# Variants of a minibinder against Na(+)-translocating NADH-quinone reductase subunit F

Target, from Capnocytophaga subunit F: MNIVGEALQELGWEFLLVNSDRKKNPQFVCIDPKGQKSFIIVRPILQGDDPDVYDPVLMEAVHRKAQEHKGDAYWAGVGLYDVANPLTPLEHGKSYQVDFRGLLKIE

Starting 88-residue minibinder: PERIRPRRVVFVFPEEDSLEEIIRRLAPAAQRFFEEAPDLSVENVQVRLIDKNGRQTEDEDALRIFRAAAARAGVPAQLRAGILASLQ

Folding the sequences together gives this model.
Amino acid sequence: MNIVGEALQELGWEFLLVNSDRKKNPQFVCIDPKGQKSFIIVRPILQGDDPDVYDPVLMEAVHRKAQEHKGDAYWAGVGLYDVANPLTPLEHGKSYQVDFRGLLKIE
Amino acid sequence: PERIRPRRVVFVFPEEDSLEEIIRRLAPAAQRFFEEAPDLSVENVQVRLIDKNGRQTEDEDALRIFRAAAARAGVPAQLRAGILASLQ
Repeated sequence: MNIVGEALQELGWEFLLVNSDRKKNPQFVCIDPKGQKSFIIVRPILQGDDPDVYDPVLMEAVHRKAQEHKGDAYWAGVGLYDVANPLTPLEHGKSYQVDFRGLLKIE
Repeated sequence: PERIRPRRVVFVFPEEDSLEEIIRRLAPAAQRFFEEAPDLSVENVQVRLIDKNGRQTEDEDALRIFRAAAARAGVPAQLRAGILASLQ
């Protein structure tokens, strides 16, 4: 997902791992300028669902894994919606919006 | 949870390169944007427009286009004024 990767680069974070397979966790492992590692889960959110709603069981597991490496875990929900009506399923070739509301840090 | 980074919204029009038509098609999205998050400022939101040729609108032009779309959708001026005042 280009929009999330761009945001990570704009933070000054460097990629340690990039995984395009959505069945894998995480999609990104980054290191910031201070040496802090970040584990980022990226998921598409469809048909007007809230990009900030994440799977708590998944993100707790990711958080624990990140803690083993003294890093942080983030959820990156990416809304993918029809421009005219977000509740309508996306159609190939039609206008769409990509809505990334930022990284949510998991405590 | 704490949020890092401003909101980024990209609108892609793979079949359109007319600015007037893009504004018309954006109007419902702009309306929903202001209705859903009236406390978000443009300082916290980046908007990008991509046409059928992959051309990305410059940030300042994208915001102007997005405001025009919101006005077309009937978003009240007081809501739009907050965004306008923060875009210098």

The site centred on target strand Y96 to F100, which paired backbone to backbone with the binder's first strand. The binder's N-terminal loop followed target R101 to K105, and binder arginines formed salt bridges with target E6, E10, D52 and D99. All structures and outcomes here are predictions, with no affinity measurements behind them.

Mutant 1. V to M at position 10 ranked about the same as the start. This binder strand residue kept its backbone hydrogen bond with target V98, and the longer side chain added packing there to no evident benefit. The mutation was dropped.

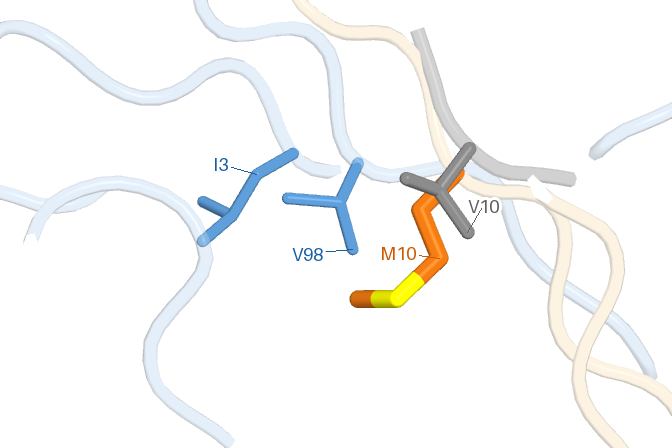
V to M at position 10 near target I3 and V98, with the old side chain gray, the new one orange and target residues blue. In every panel, a dashed line is a polar contact in that particular model; the text follows the consensus of the predictions, so the two can differ.

Mutant 2. R to Y at position 5, R to L at position 8 and A to Y at position 29 left the ranking essentially unchanged and were not kept. The arginines' salt bridges to target E10 disappeared, and binder Y5 only grazed target L11. New packing may have compensated: binder L8 lay against target I3, A7 and F100, and helix residue Y29 against target Q97.

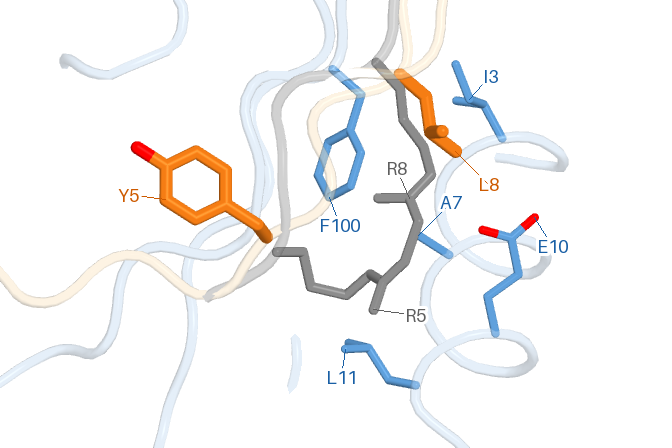
R to L at position 8 and R to Y at position 5, with target I3, A7, E10, L11 and F100.

Mutant 3. With I to L at position 4, R to A at position 5 and F to Y at position 11, the binder was predicted to bind more tightly and became the best design so far. In the binder's loop, L4 still packed against target Y74 and L103 but exchanged target L11 for W13, perhaps a better hydrophobic fit. Binder A5 gave up the salt bridge to target E10, while Y11 preserved the phenylalanine's contacts with target V83 and Q97. No single mutation could be credited.

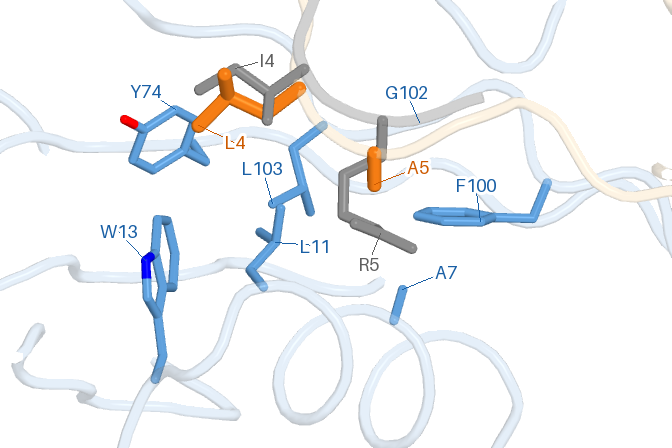
I to L at position 4 and R to A at position 5, with target L11, W13, Y74 and L103.

Mutant 4. R to L at position 3, P to A at position 6 and R to G at position 8 ranked far worse than mutant 3, and no reliable complex emerged. Binder R3 and R8 had paired with target D52 and E10, whereas P6 had made little contact. Lost charge pairing and a flexible glycine in the strand were plausible causes.

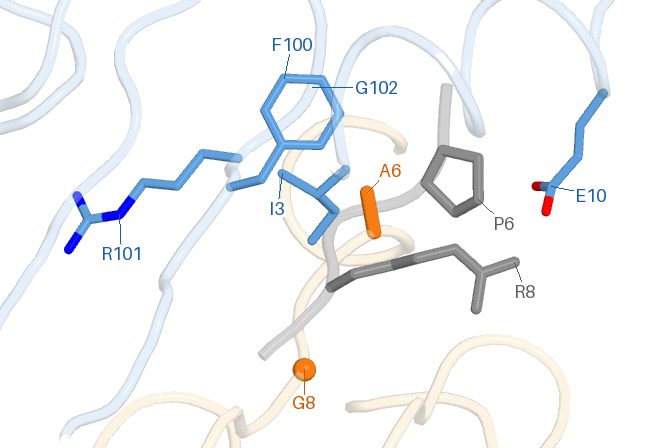
R to G at position 8 and P to A at position 6, laid onto the earlier pose, with target I3, E10 and F100.

Mutant 5. Combining R to L at position 3, A to L at position 5 and V to H at position 12 weakened predicted binding. Binder L5 gained packing against target A7, L11, F100 and L103, and H12 added a hydrogen bond to target Y96. However, binder L3 lost the arginine's hold on target D52 and the R101 backbone, which may have outweighed those gains.

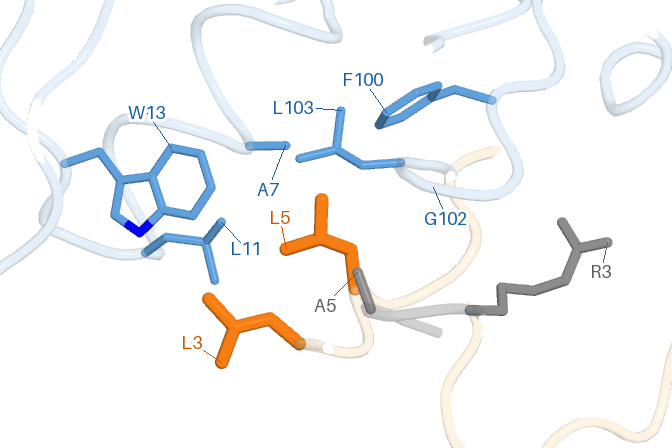
R to L at position 3 and A to L at position 5, with the old binder laid onto the new pose, near target A7, L11, F100 and L103.

Mutant 6. P to N at position 6 and R to K at position 80 ranked level with mutant 3, which remained the best design so far. Binder N6 only brushed target F100, and position 80, in the third helix, made no lasting contact before or after.

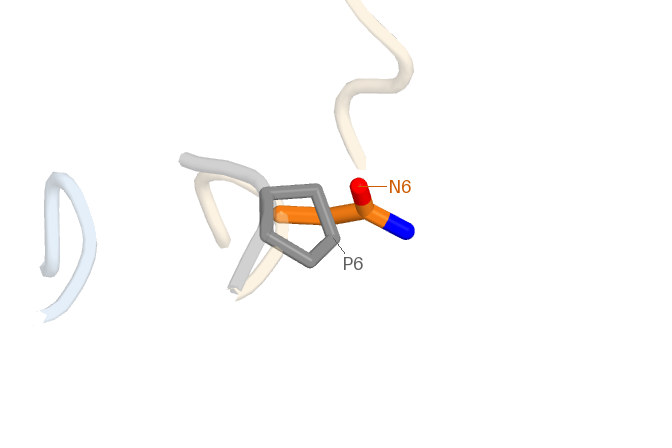
P to N at position 6, with no target residue close enough to draw.

Mutant 7. Y to E at position 11 ranked far worse, and the binder could not be placed with confidence. The tyrosine had rested against target V83 and Q97. A charged carboxylate probably suited this partly nonpolar surface much less than either aromatic ring had.

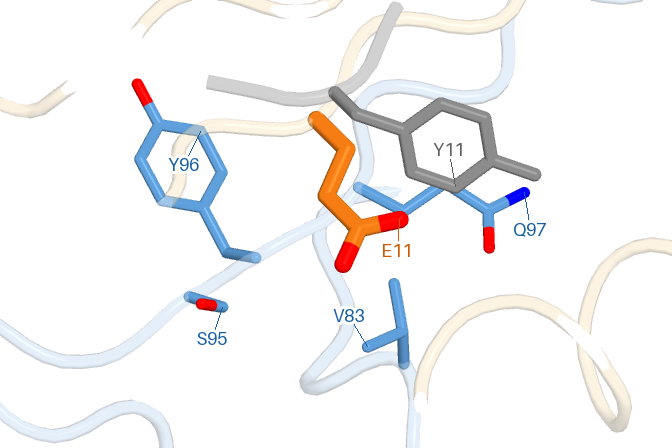
Y to E at position 11, with target V83, S95, Y96 and Q97.

Mutant 8. R to Y at position 3, R to E at position 7 and V to Q at position 10 also ranked far worse, leaving the pose uncertain. The arginines had paired with target D52 and D99, and the valine's backbone with target V98. Removing those salt bridges while placing an acid near target D99 may have been responsible.

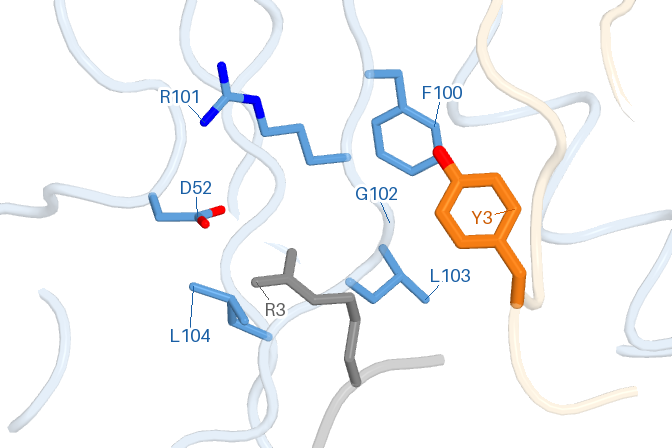
R to Y at position 3, laid onto the earlier pose, with target D52, R101, G102 and L104.

Mutant 9. R to D at position 7, R to L at position 8 and R to K at position 48 gave a far worse ranking and no dependable pose. These arginines had bridged to target D99, E10 and E6, respectively. Since binder L8 was tolerated in mutant 2, repulsion between the new aspartate and target D99 was a reasonable suspect.

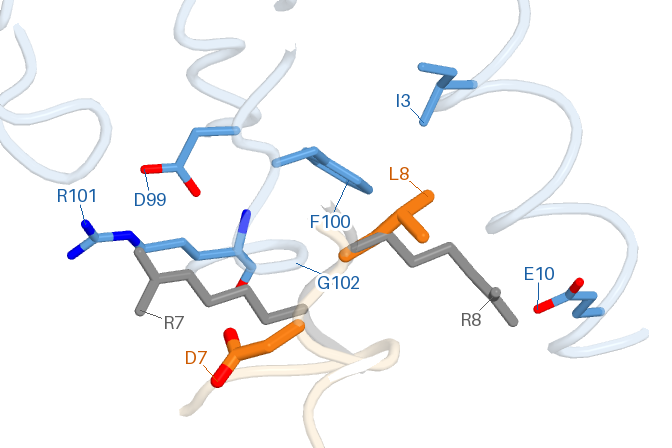
R to L at position 8 and R to D at position 7, with target I3, E10, D99 and R101.

Mutant 10. R to I at position 7, Y to Q at position 11 and R to Y at position 32 ranked far worse, with the binding mode unresolved. The replaced residues had supplied the salt bridge to target D99, aromatic packing against V83 and Q97, and hydrogen bonds to the target backbone at V83 and A84. Losing any of these could have contributed.

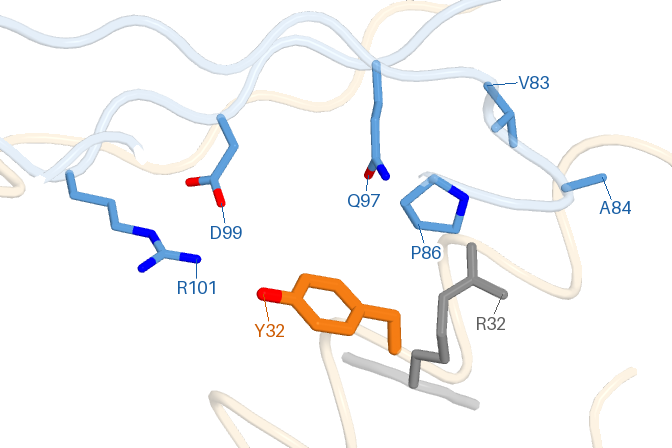
R to Y at position 32, laid onto the earlier pose, with target V83, A84 and P86.

Mutant 11. F to T at position 33 ranked better than mutant 3 and replaced it as the best design so far. In the binder's first helix, the phenylalanine had made no consistent target contact, and the smaller, polar threonine just reached target Q97. Binder V9 gained packing against Q97, while binder Y11 and R32 lost packing against target V83 and P86. These shifts did not clearly explain the gain.

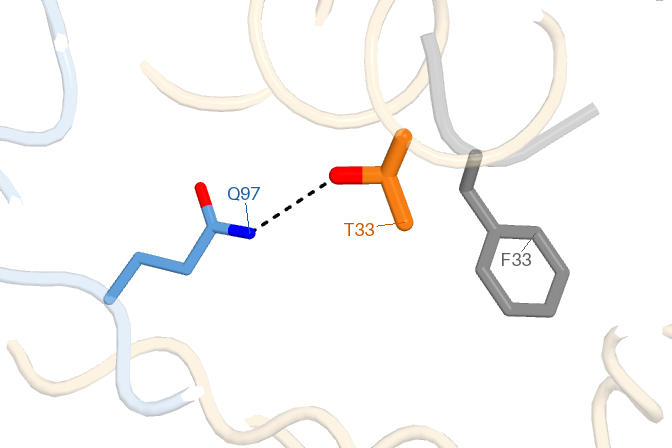
F to T at position 33, with target Q97.

Mutant 12. The binder carrying P to E at position 1, R to L at position 3 and F to V at position 13 was predicted to bind more weakly. Its E1 lost the proline's faint contact with target K105, and its L3 could not pair with target D52. Binder V13 scarcely reached target S95, whereas the larger ring had covered both S95 and V83.

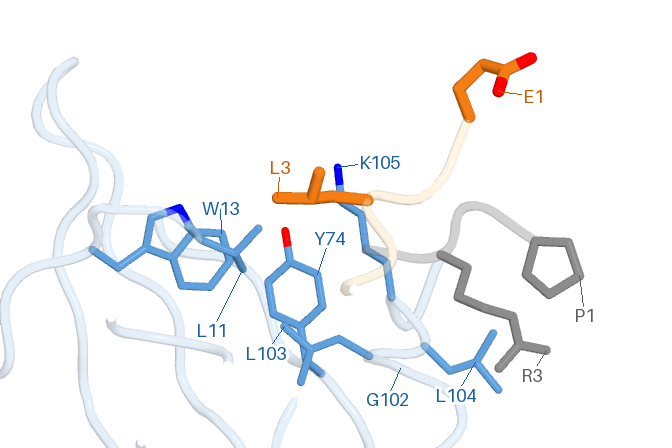
R to L at position 3 and P to E at position 1, with target G102, L103, L104 and K105.

Mutant 13. P to H at position 1 and R to Q at position 7 tightened predicted binding, making this the best design so far. Unlike the proline, binder H1 packed against target Y54 and hydrogen-bonded to it and to the K105 backbone. Binder Q7 replaced the salt bridge to target D99 with a hydrogen bond and stayed against target R101 without bringing a like charge. Either mutation, or both, could have helped.

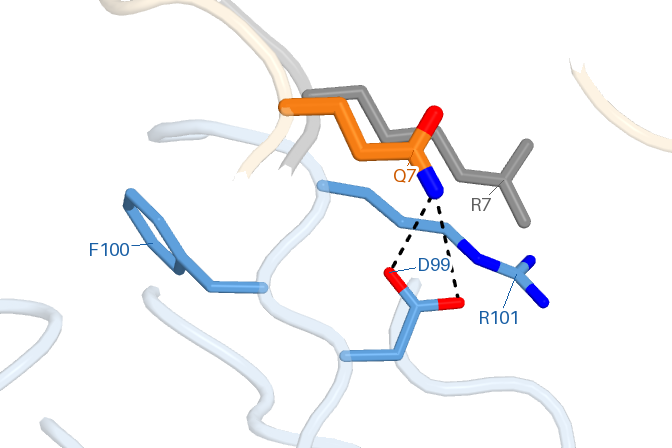
R to Q at position 7, with target D99, F100 and R101.

Mutant 14. Q to S at position 7 ranked on a par with mutant 13 and was not adopted. The shorter side chain lost the hydrogen bond to target D99 and most contact with R101. That bond may have been dispensable, or offset by gains such as a salt bridge from binder E36 to target R101.

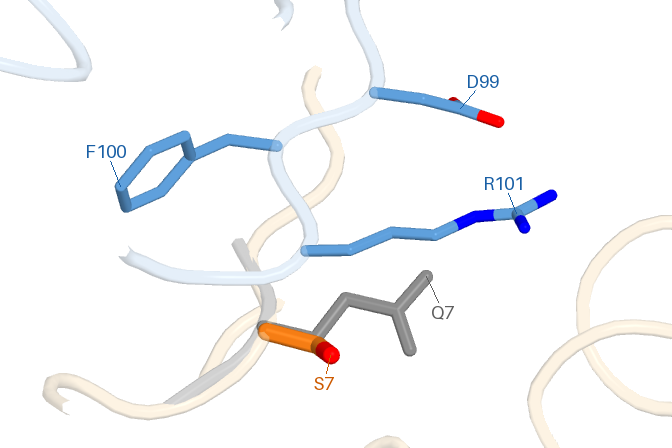
Q to S at position 7, with target D99, F100 and R101.

Mutant 15. L to I at position 4, V to A at position 10 and T to R at position 57 ranked worse. Binder I4 touched target L11 instead of W13, and A10 kept its backbone bond to target V98 but no longer packed there. Position 57, in the third strand, stayed out of steady contact, so poorer hydrophobic packing seemed the likelier cause.

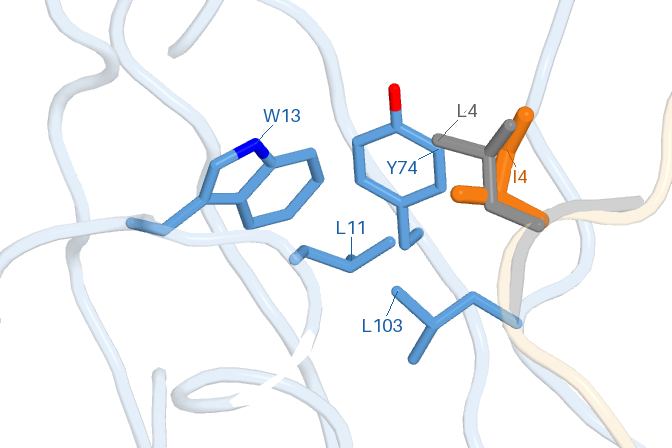
L to I at position 4, with target L11, W13, Y74 and L103.

Mutant 16. Q to D at position 7 was predicted to bind far more weakly. The aspartate still lay against target R101 but lost the hydrogen bond to D99, and binder R8 lost its salt bridge to target E6. Because serine had shed the same hydrogen bond harmlessly, repulsion from target D99 was the more probable explanation.

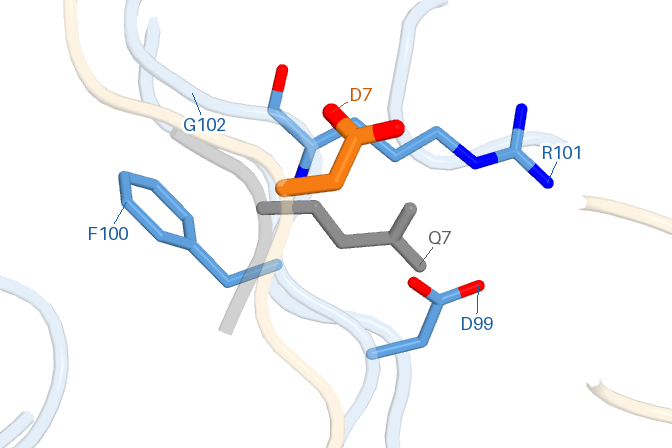
Q to D at position 7, with target D99, F100, R101 and G102.

Mutant 17. Q to R at position 7 and R to K at position 8 ranked far worse. Binder R7 regained the salt bridge to target D99, along with the like charge beside R101. Binder K8 paired with target E10 but not E6, perhaps because lysine lacks arginine's broad charged group. Hydrogen bonds from binder T33 and Q56 to target Q97 and Y96 also vanished. The mutations' separate effects remained unknown.

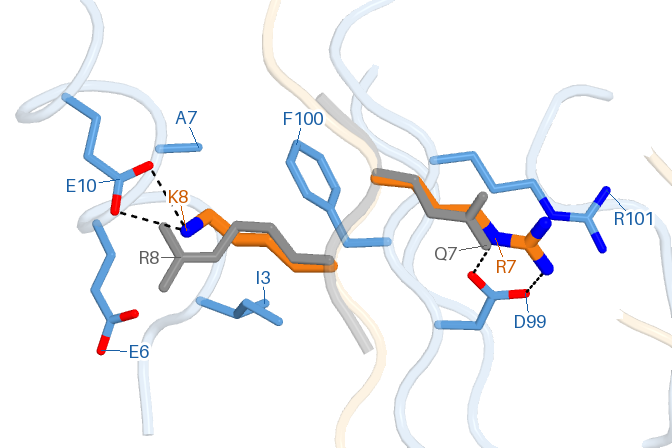
R to K at position 8 and Q to R at position 7, with target E6, E10, D99 and R101.

Mutant 13, which inherited the mutations of mutants 3 and 11, was the best overall and ranked far better than the start. Its new residues were H1, L4, A5, Q7, Y11 and T33.

Final sequence: HERLAPQRVVYVFPEEDSLEEIIRRLAPAAQRTFEEAPDLSVENVQVRLIDKNGRQTEDEDALRIFRAAAARAGVPAQLRAGILASLQ

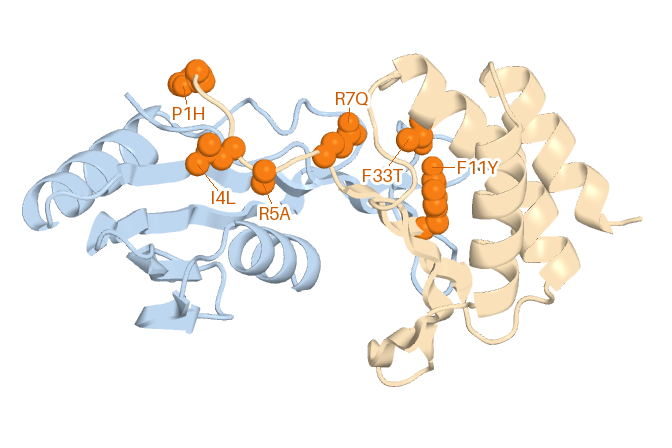
The final complex, with the target pale blue, the binder pale orange and side chains that differ from the start as orange spheres.

The predictions favored a binder strand paired with target F100, V98 and Y96 through positions 8, 10 and 12, with aromatic residues at 11 and 13. They favored arginine at 3 for target D52, leucine at 4 for target W13, Y74 and L103, and histidine at 1 for target Y54, although these preferences came from combined mutations. Arginine at 8 suited target E6 and E10, with leucine tolerated in one combination, and threonine outperformed phenylalanine at 33. Position 7, between the target's oppositely charged D99 and R101, did best with a neutral polar side chain. The clearest things to avoid were acids at binder positions 7 and 11, followed by replacement of binder R3, which always accompanied a worse ranking.